Mutating a nanobody against a putative quinol monooxygenase

The chemical problem at this site was one of mixed character. On a putative quinol monooxygenase from Sphingorhabdus sp., hydrophobic side chains from helices and strands lay beside polar and charged ones, so a binder had to cover greasy surface without stranding groups that need hydrogen bonds.

The target sequence, possibly one domain of the protein: MVMIALMIIVMGHIRVRPEDTELFRRRLSDHAATVRGFDGCLHYAIAADMEDAGLWWISERWRDRETQGAHMAGDHMARFNMMMKHVKITEARIESFETDQPGQWLIRT

The starting nanobody (VHH), 123 residues long: QVQLVESGGGLVQAGGSLRLSCAASESISSLYSMGWFRQAPGPEREFVATIEMSNGRTYYRNSVKGRFTISRDNAKNTVYLQMNNMKPEDTAVYYCAALRPLRNTPFFQYNYWGQGTQVTVSS

Here is the predicted structure of the unmutated complex.
């Protein structure tokens, strides 16, 4: 049997207390730059919500479970979480999904 | 503070089997995830297998799927890795890890680690 590698999609949101938003932005920007350089990181994006101050959206794509798992075990994650201790996060939901074949949504114009 | 103690490592011939155990100092049902990582000489620790505690869902690196099985015994606060059909490339120090969410961040990390147990597969 041929074992098919599953791609990992991570989606979620984080709500930050308004007075901590700039600290959160700075810490997260540095973290994201680091993560984008890791083996297996195909996409790592975090965006502020257009209208809801303090709301942030997360999207990630990872080549496989092992590269996403190594990311969760890496020293960079421990350092980031230490630096986040002073940011008040009031709500969060981050979920991962496995997929074996991406569908294609192609729009050429 | 969760303390994790691995056992069951050793020397095995290619094609053989070993079972690793990881005993936790606290109830494993209160953790989000536990699992196994390994480190051969040189590179960083590799993901091997994890189990989500709330739903029992398991995840494996591709090279061990069908050969390794992660399981748990909540009554004994222990997670197991059954390693079958072992290959020389499985040689590494195997680490038990646990994910307990930090109260101040939703960015999940494996934040508790055992001291490791050596596994050596001879040809």
């Amino acid at each position: 049997m041929v074992m098919i590698a599953l791609m990992i999609i991570v989606m979620g949101h984080i709500r930050v207390r308004p007075e901590d938003t700039e600290l959160f932005r700075r810490r997260l920007s540095d973290h994201a730059a680091t993560v984008r350089g890791f083996d297996g990181c195909l996409h790592y994006a975090i965006a502020a919500d257009m209208e809801d101050a303090g709301l942030w959206w997360i999207s990630e794509r990872w080549r496989d479970r092992e590269t996403q798992g190594a990311h969760m075990a890496g020293d960079h994650m421990a350092r980031f979480n230490m630096m986040m201790k002073h940011v008040k996060i009031t709500e969060a939901r981050i979920e991962s999904f496995e997929t074996d074949q991406p569908g294609q949504w192609l729009i050429r114009t | 503070q969760v303390q994790l103690v691995e056992s069951g490592g050793g020397l095995v011939q290619a094609g053989g089997s070993l079972r690793l155990s990881c005993a936790a100092s606290e109830s494993i049902s209160s953790l989000y995830s536990m699992g196994w990582f390994r480190q051969a000489p040189g590179p960083e620790r590799e993901f091997v297998a994890t189990i989500e505690m709330s739903n029992g869902r398991t995840y494996y690196r591709n090279s061990v799927k069908g050969r390794f099985t992660i399981s748990r015994d909540n009554a004994k606060n222990t997670v197991y890795l059954q390693m079958n059909n072992m290959k020389p490339e499985d040689t590494a120090v195997y680490y038990c890890a646990a994910l307990r969410p930090l109260r101040n961040t939703p960015f999940f990390q494996y934040n508790y680690w055992g001291q490791g147990t050596q596994v050596t597969v001879s040809s």

Numbering runs sequentially along each chain and follows no antibody scheme. All structures and changes in binding described here came from computation, and none from experiment.

At the outset, the binder's framework and CDR2 lay mainly against the target's helical stretch from Arg65 to Ala73, while its CDR3 loop reached from the target's Met72 past Asn81 to the strand residues Ile14, Ala92 and Ile94. Each candidate carried one mutation and was compared with the incumbent, the best design up to that point.

1. With isoleucine in place of Phe107, in CDR3, the predicted affinity trailed the incumbent's by a wide margin. The phenylalanine had rested against the target's Ile14 and Phe80, its backbone hydrogen-bonded to Asn81. The candidate could not be placed reliably, so its contacts were unknown. A short, branched side chain may have been a poor substitute for a flat ring.

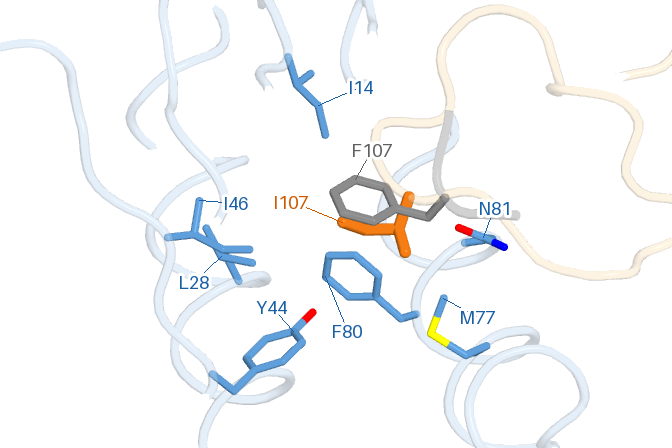
Isoleucine in place of Phe107 near the target's Ile14, Phe80 and Asn81, with the old side chain gray, the new one orange and target residues blue. Dashes in these pictures mark polar contacts in a single prediction; the text goes by what most predictions agree on, which may be fewer bonds.

2. The candidate with alanine in place of Phe107 was classed as affinity-lowering in the prediction. Ala107 held no consistent contact with the target. The salt bridge from the binder's Arg61 to the target's Glu66 also disappeared, as did the hydrogen bond from the binder's Thr105 to the target's Asn81, suggesting that removing the ring loosened the wider interface.

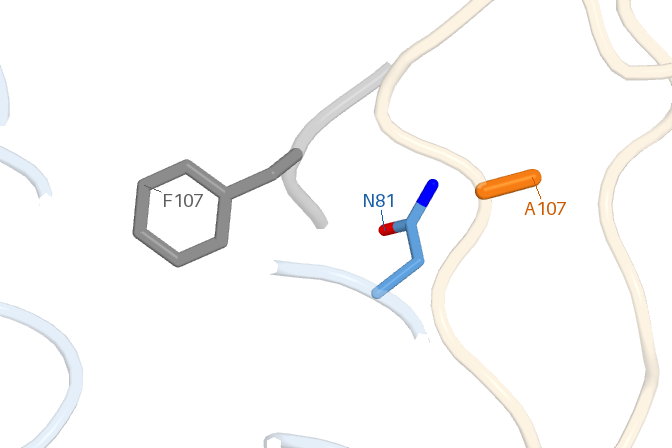
Alanine in place of Phe107 near the target's Asn81, with the old binder laid onto the new pose.

3. The bottom line on leucine in place of Phe107 was much poorer predicted binding. Leucine kept Phe80 and the backbone bond to Asn81 on the target, but traded Ile14 for His31 and Met77. The binder's Pro106 gained contact with the target's Phe80 and Asn81, its Thr105 lost the hydrogen bond, and its Arg103 came near the target's like-charged Lys88. Hydrophobicity alone apparently could not keep the loop seated as before.

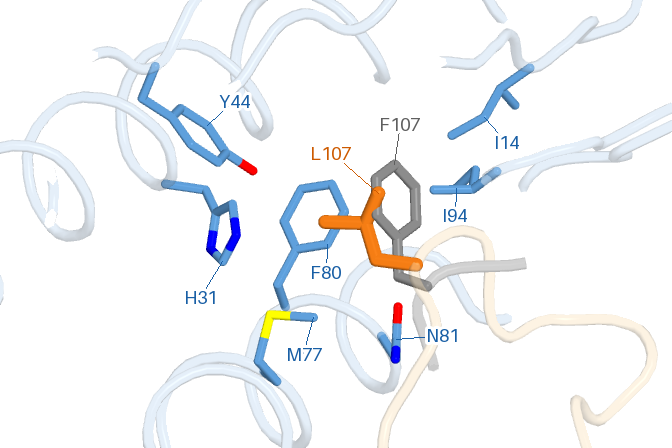
Leucine in place of Phe107 among the target's Ile14, His31, Met77, Phe80 and Asn81.

4. As for tyrosine in place of Leu99, near the base of CDR3, modelled binding suffered. Leucine had only grazed the target's Met72, and tyrosine found no lasting partner. The binder's Arg61 and Thr105 lost their salt bridge and hydrogen bond to the target, so the larger ring may have disturbed the fit while offering nothing in return.

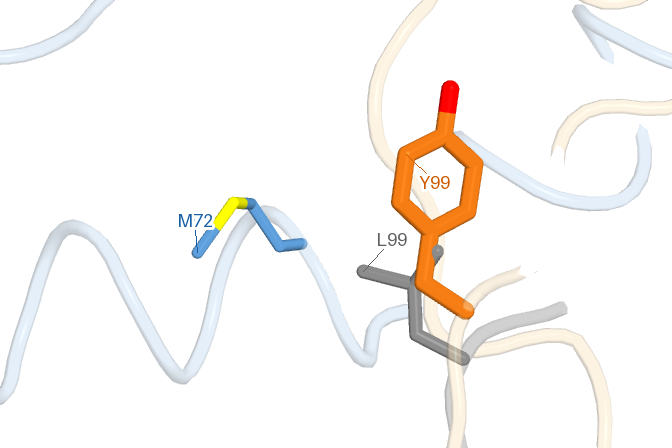
Tyrosine in place of Leu99 beside the target's Met72.

5. When introduced into CDR3, glutamate in place of Pro106 severely impaired predicted binding. Proline had nestled against the target's Ile14, Ile89, Ala92 and Ile94, whereas the candidate yielded no dependable model of the complex. A carboxylate is costly to bury on such a nonpolar patch, and losing proline's rigidity may have added to the penalty.

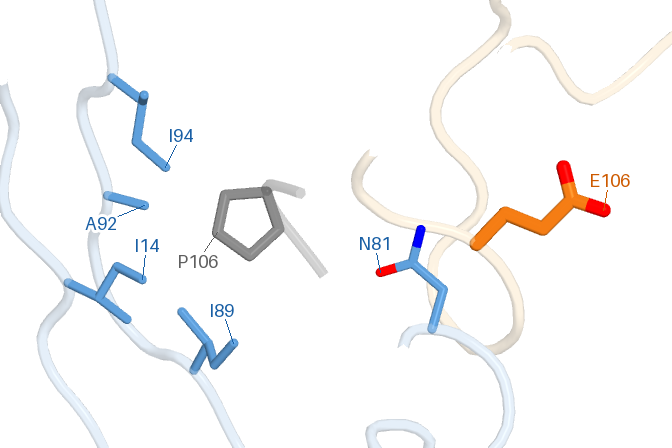
Glutamate in place of Pro106, laid onto the earlier pose near the target's Ile14, Ile89, Ala92 and Ile94.

6. With lysine in place of Tyr110, late in CDR3, recognition of the target was expected to deteriorate sharply. Tyrosine had lain against the target's Met72, and the two backbones had shared a hydrogen bond. The candidate's binding mode was uncertain. A flexible, charged chain probably made a poorer partner for methionine than the ring did.

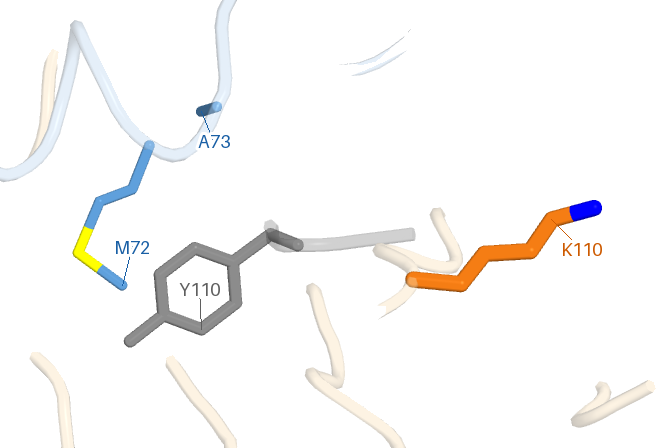
Lysine in place of Tyr110, laid onto the earlier pose near the target's Met72 and Ala73.

7. The predicted affinity conferred by phenylalanine in place of Arg103, in CDR3, exceeded the incumbent's. Arginine had made no persistent contact, but the ring settled against the target's helical Asn81 and Lys85. Lysine has a hydrocarbon stem that a ring can cover, and removing a positive charge from its neighborhood may also have helped. This candidate became the incumbent.

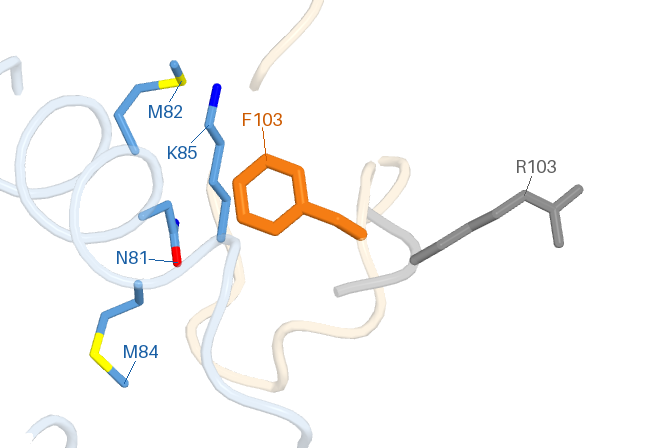
Phenylalanine in place of Arg103 beside the target's Asn81, Met82, Met84 and Lys85.

8. The candidate with glutamate in place of Tyr110 was predicted to be strongly affinity-lowering. No credible pose emerged to replace tyrosine's packing and backbone bond with the target's Met72. Since lysine had fared similarly, the sign of the charge seemed to matter less than the loss of tyrosine's fit.

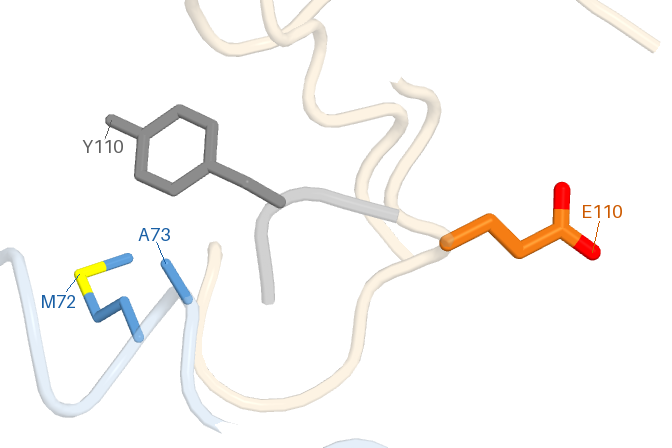
Glutamate in place of Tyr110, laid onto the earlier pose near the target's Met72 and Ala73.

9. For serine in place of Thr105, in CDR3, the verdict was improved predicted binding. Threonine had both pressed against the target's Asn81 and hydrogen-bonded to it, while serine kept only the bond. The contacts did not explain the gain, although shedding a methyl group might have eased crowding. This candidate became the incumbent, carrying both Phe103 and Ser105.

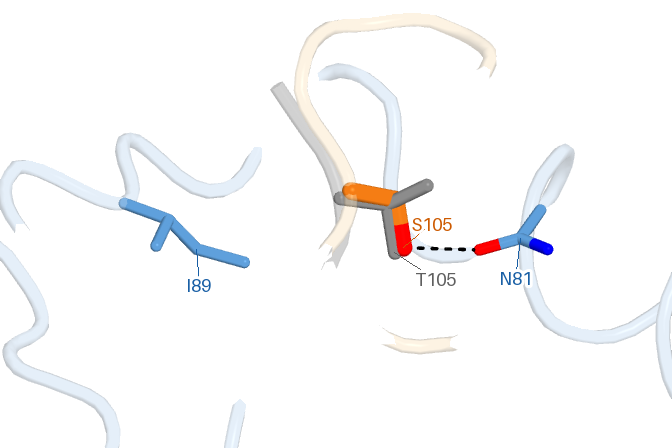
Serine in place of Thr105 near the target's Asn81 and Ile89.

10. When it came to glutamate in place of Tyr110, now in the Ser105 background, computed binding again suffered badly. The incumbent's tyrosine still engaged the target's Met72, and the candidate again lacked a trustworthy pose. Serine elsewhere in the loop had evidently not made this position more tolerant of glutamate.

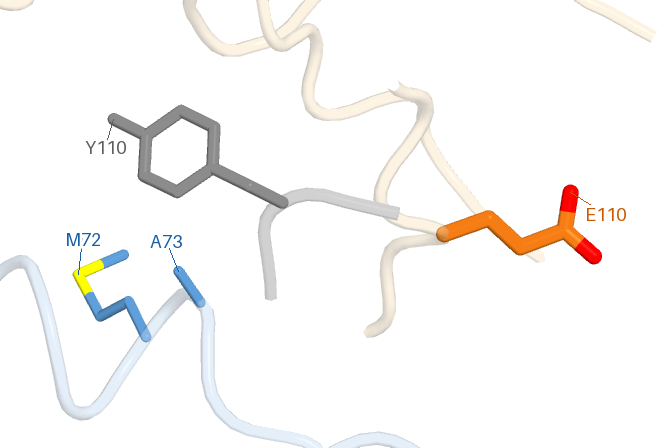
Glutamate in place of Tyr110 in the Ser105 background, laid onto the earlier pose near the target's Met72 and Ala73.

11. Once introduced, phenylalanine in place of Leu99 greatly impaired modelled binding. Like tyrosine, it gave up leucine's light touch on the target's Met72 and held no contact of its own. The binder's Phe37, Phe108 and Tyr110 picked up the target's Gly69, Met72 and Ala73, respectively, but its Phe103 left Asn81 and its Phe108 left Ile94. An aromatic ring here seemed to shift the interface, with or without a hydroxyl.

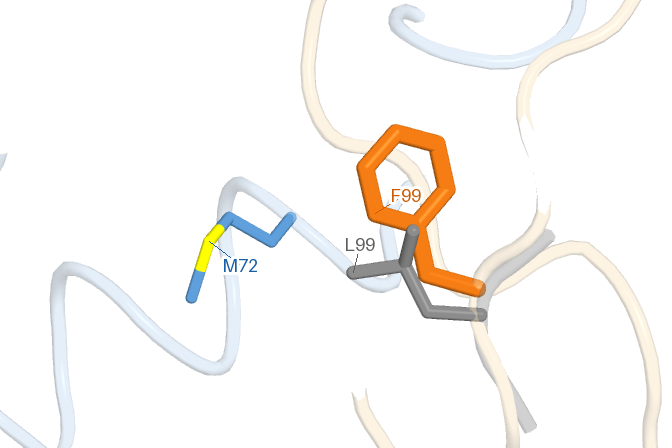
Phenylalanine in place of Leu99 beside the target's Met72.

12. With phenylalanine in place of Pro106, recognition was expected to deteriorate greatly. Of proline's partners on the target, the new ring retained only Ile14, losing Ile89, Ala92 and Ile94. The binder's Phe108 gained the target's Met72, but its Phe103 came away from Asn81, Lys85 and Met82, which it also touched in this incumbent. The patch appeared to suit proline's compact shape better than extra hydrophobic bulk.

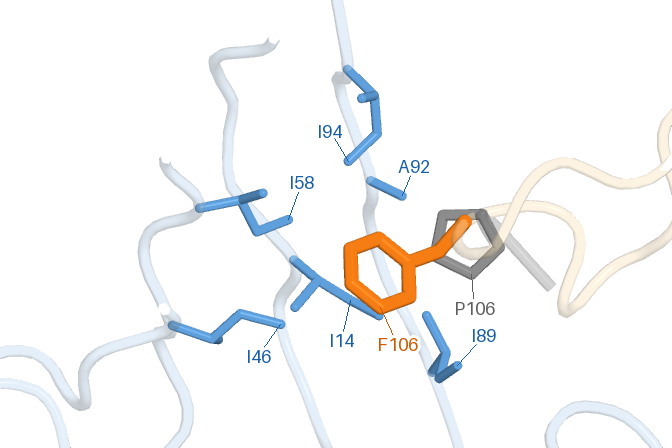
Phenylalanine in place of Pro106 among the target's Ile14, Ile89, Ala92 and Ile94.

13. The computed affinity with proline in place of Tyr110 fell far below the incumbent's. The candidate's placement was too uncertain to read contacts from. Proline removes the aromatic ring, restricts the backbone and lacks an amide hydrogen, any of which could have upset the close pairing with the target's Met72.

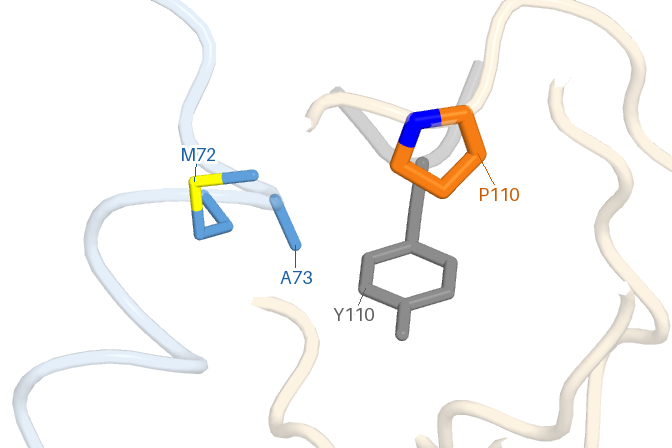
Proline in place of Tyr110 near the target's Met72 and Ala73.

14. The candidate with tryptophan in place of Phe107 was classed as strongly affinity-lowering in the model. In this incumbent, phenylalanine touched the target's Ile14, Phe24, Leu28 and Phe80. Tryptophan reached Met84 and Ile89 but lost Leu28 and the backbone bond to Asn81. The binder's Phe103 also lost the target's Asn81, and its Pro106 lost Ile94. The larger ring probably found room at the expense of the loop's position.

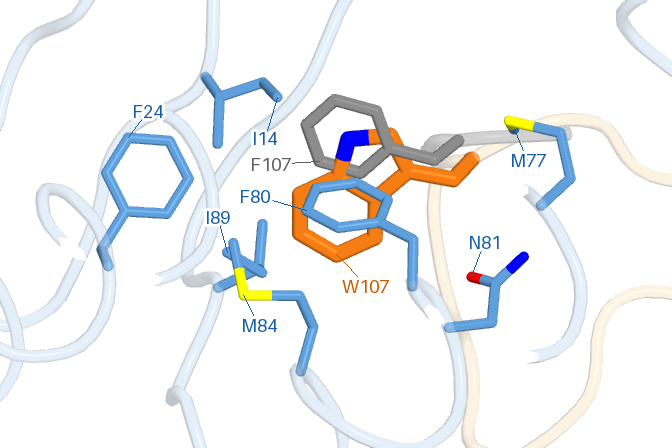
Tryptophan in place of Phe107 among the target's Ile14, Phe24, Phe80, Asn81, Met84 and Ile89.

15. The upshot of aspartate in place of Gln109, in CDR3, was far poorer predicted binding. Glutamine had lain along the target's Met77 and Ala78 and hydrogen-bonded to Asn81. No convincing complex was obtained for the candidate. Aspartate is shorter, charged and normally unable to donate a side-chain hydrogen bond, so it plausibly served neither role well.

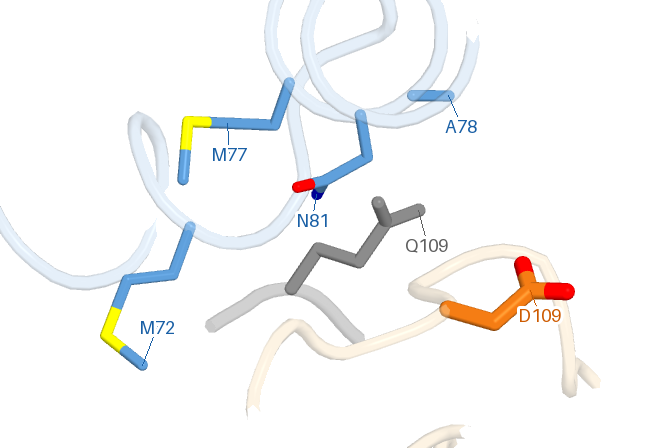
Aspartate in place of Gln109, laid onto the earlier pose near the target's Met77, Ala78 and Asn81.

16. In the case of tryptophan in place of Tyr110, modelled binding suffered heavily. Although the residue stayed aromatic, the candidate had no reliable pose to set beside tyrosine's contacts with the target's Met72. Together with the lysine, glutamate and proline results, this suggested that tyrosine's particular size and shape, or its hydroxyl, mattered.

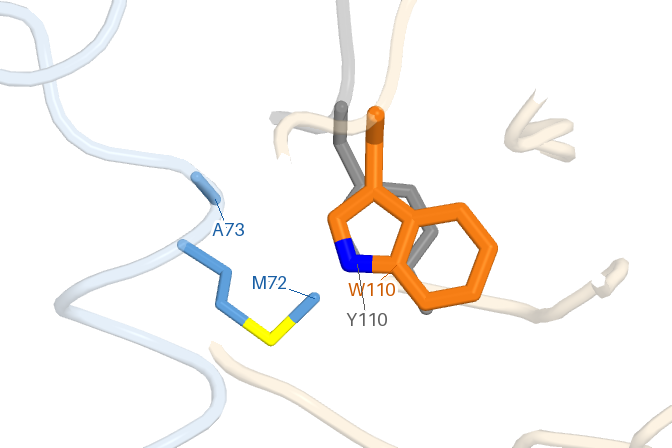
Tryptophan in place of Tyr110 near the target's Met72 and Ala73.

17. When introduced into CDR3, leucine in place of Phe108 had essentially no effect on predicted binding. Phenylalanine had leaned on the target's Ile94, whereas leucine merely brushed Met72 and Met77. The Ile94 contact therefore seemed dispensable at this position, perhaps because the binder's Pro106 also covered that residue. The incumbent kept Phe108.

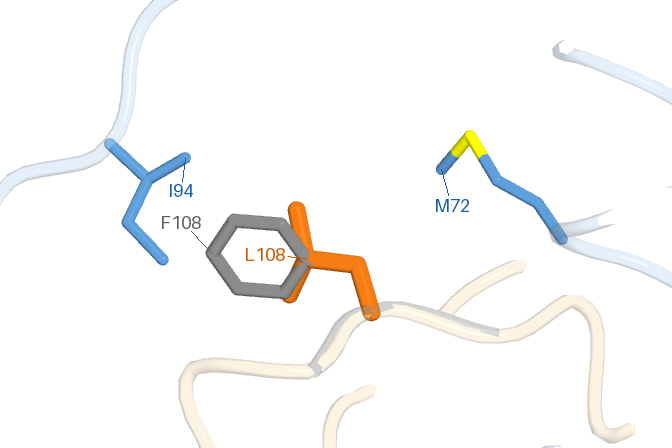
Leucine in place of Phe108 near the target's Met72 and Ile94.

18. With glycine in place of Phe107, recognition was expected to weaken drastically. The backbone bond to the target's Asn81 survived, but the packing against Ile14, Phe24, Leu28 and Phe80 vanished. The binder's Ser105 gained packing on the target's Asn81 and its Pro106 on Phe80 and Met84, while its Phe103 lost Asn81, Met82 and Lys85. The hydrogen bond apparently could not make up for the missing ring.

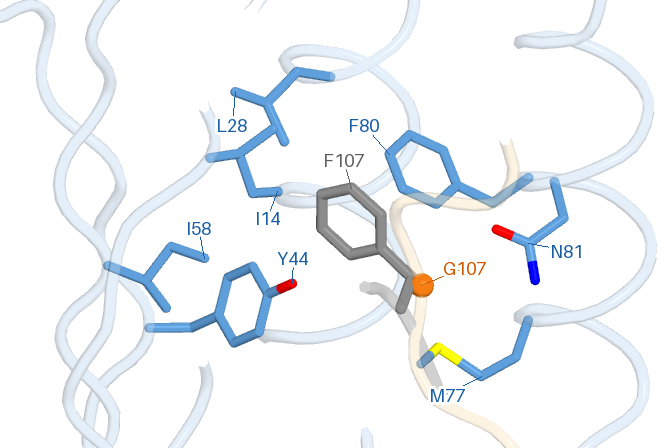
Glycine in place of Phe107 among the target's Ile14, Leu28, Phe80 and Asn81.

19. The predicted affinity with glycine in place of Pro106 lagged far behind the incumbent's. The candidate could not be positioned with confidence. Glycine offered no side chain for the target's Ile14, Ile89, Ala92 and Ile94, and it freed a backbone that proline had restrained. As with glutamate and phenylalanine, the loss of a small, rigid, nonpolar ring was a likely cause.

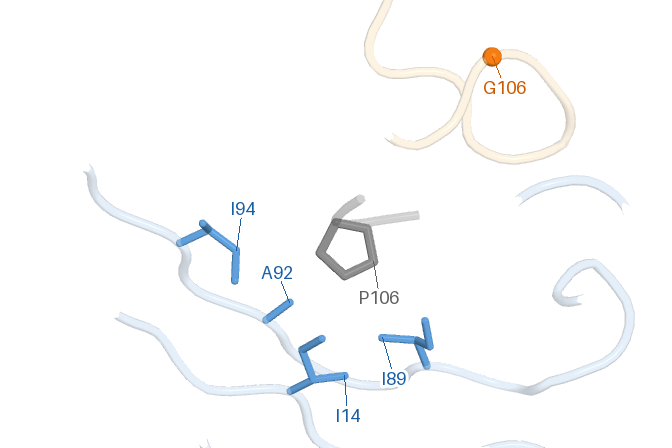
Glycine in place of Pro106, laid onto the earlier pose near the target's Ile14, Ile89, Ala92 and Ile94.

The best design overall was candidate 9, with phenylalanine in place of Arg103 and serine in place of Thr105. It was predicted to bind far better than the starting nanobody, and its interface was modelled with confidence.

Its sequence: QVQLVESGGGLVQAGGSLRLSCAASESISSLYSMGWFRQAPGPEREFVATIEMSNGRTYYRNSVKGRFTISRDNAKNTVYLQMNNMKPEDTAVYYCAALRPLFNSPFFQYNYWGQGTQVTVSS

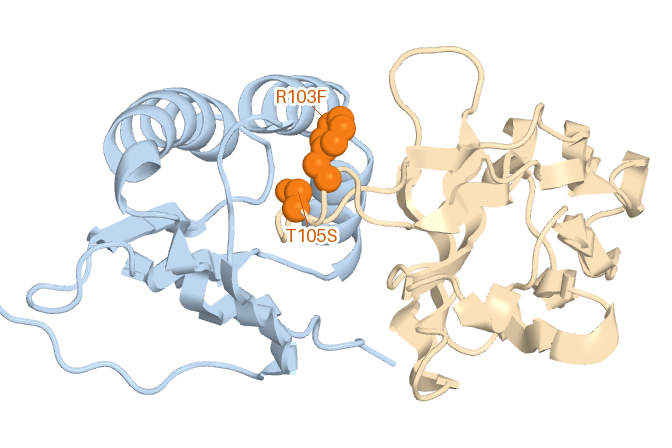
The whole final complex, with the target pale blue, the binder pale orange and the side chains that differ from the start as orange spheres.

For this target, the predictions favored a CDR3 that fitted the hydrophobic surface closely while hydrogen-bonding to the target's Asn81. They favored the binder's compact Pro106 against the target's Ile14, Ile89, Ala92 and Ile94, and its Phe107 against Ile14, Phe24, Leu28 and Phe80. Around the target's Asn81, they preferred a small hydroxyl at binder position 105, a long neutral amide at 109 and a phenylalanine at 103 that also reached Met82 and Lys85. The binder's Tyr110 was preferred against the target's Met72, while position 108 accepted either phenylalanine or leucine. The binder's Phe37, Phe47, Tyr59, Arg61, Asn62, Lys65 and Trp113 supplied the remaining contacts, largely along the target's Arg65 to Ala73, but their preferences went untested.

The predictions disfavored the charged residues tried at binder positions 106, 109 and 110, aromatic rings at 99, and every replacement tried for Pro106, Phe107 and Tyr110, whether larger or smaller. They favored leaving those closely fitted residues in place and making gains beside them, by putting an idle side chain to work or trimming one while keeping its hydrogen bond.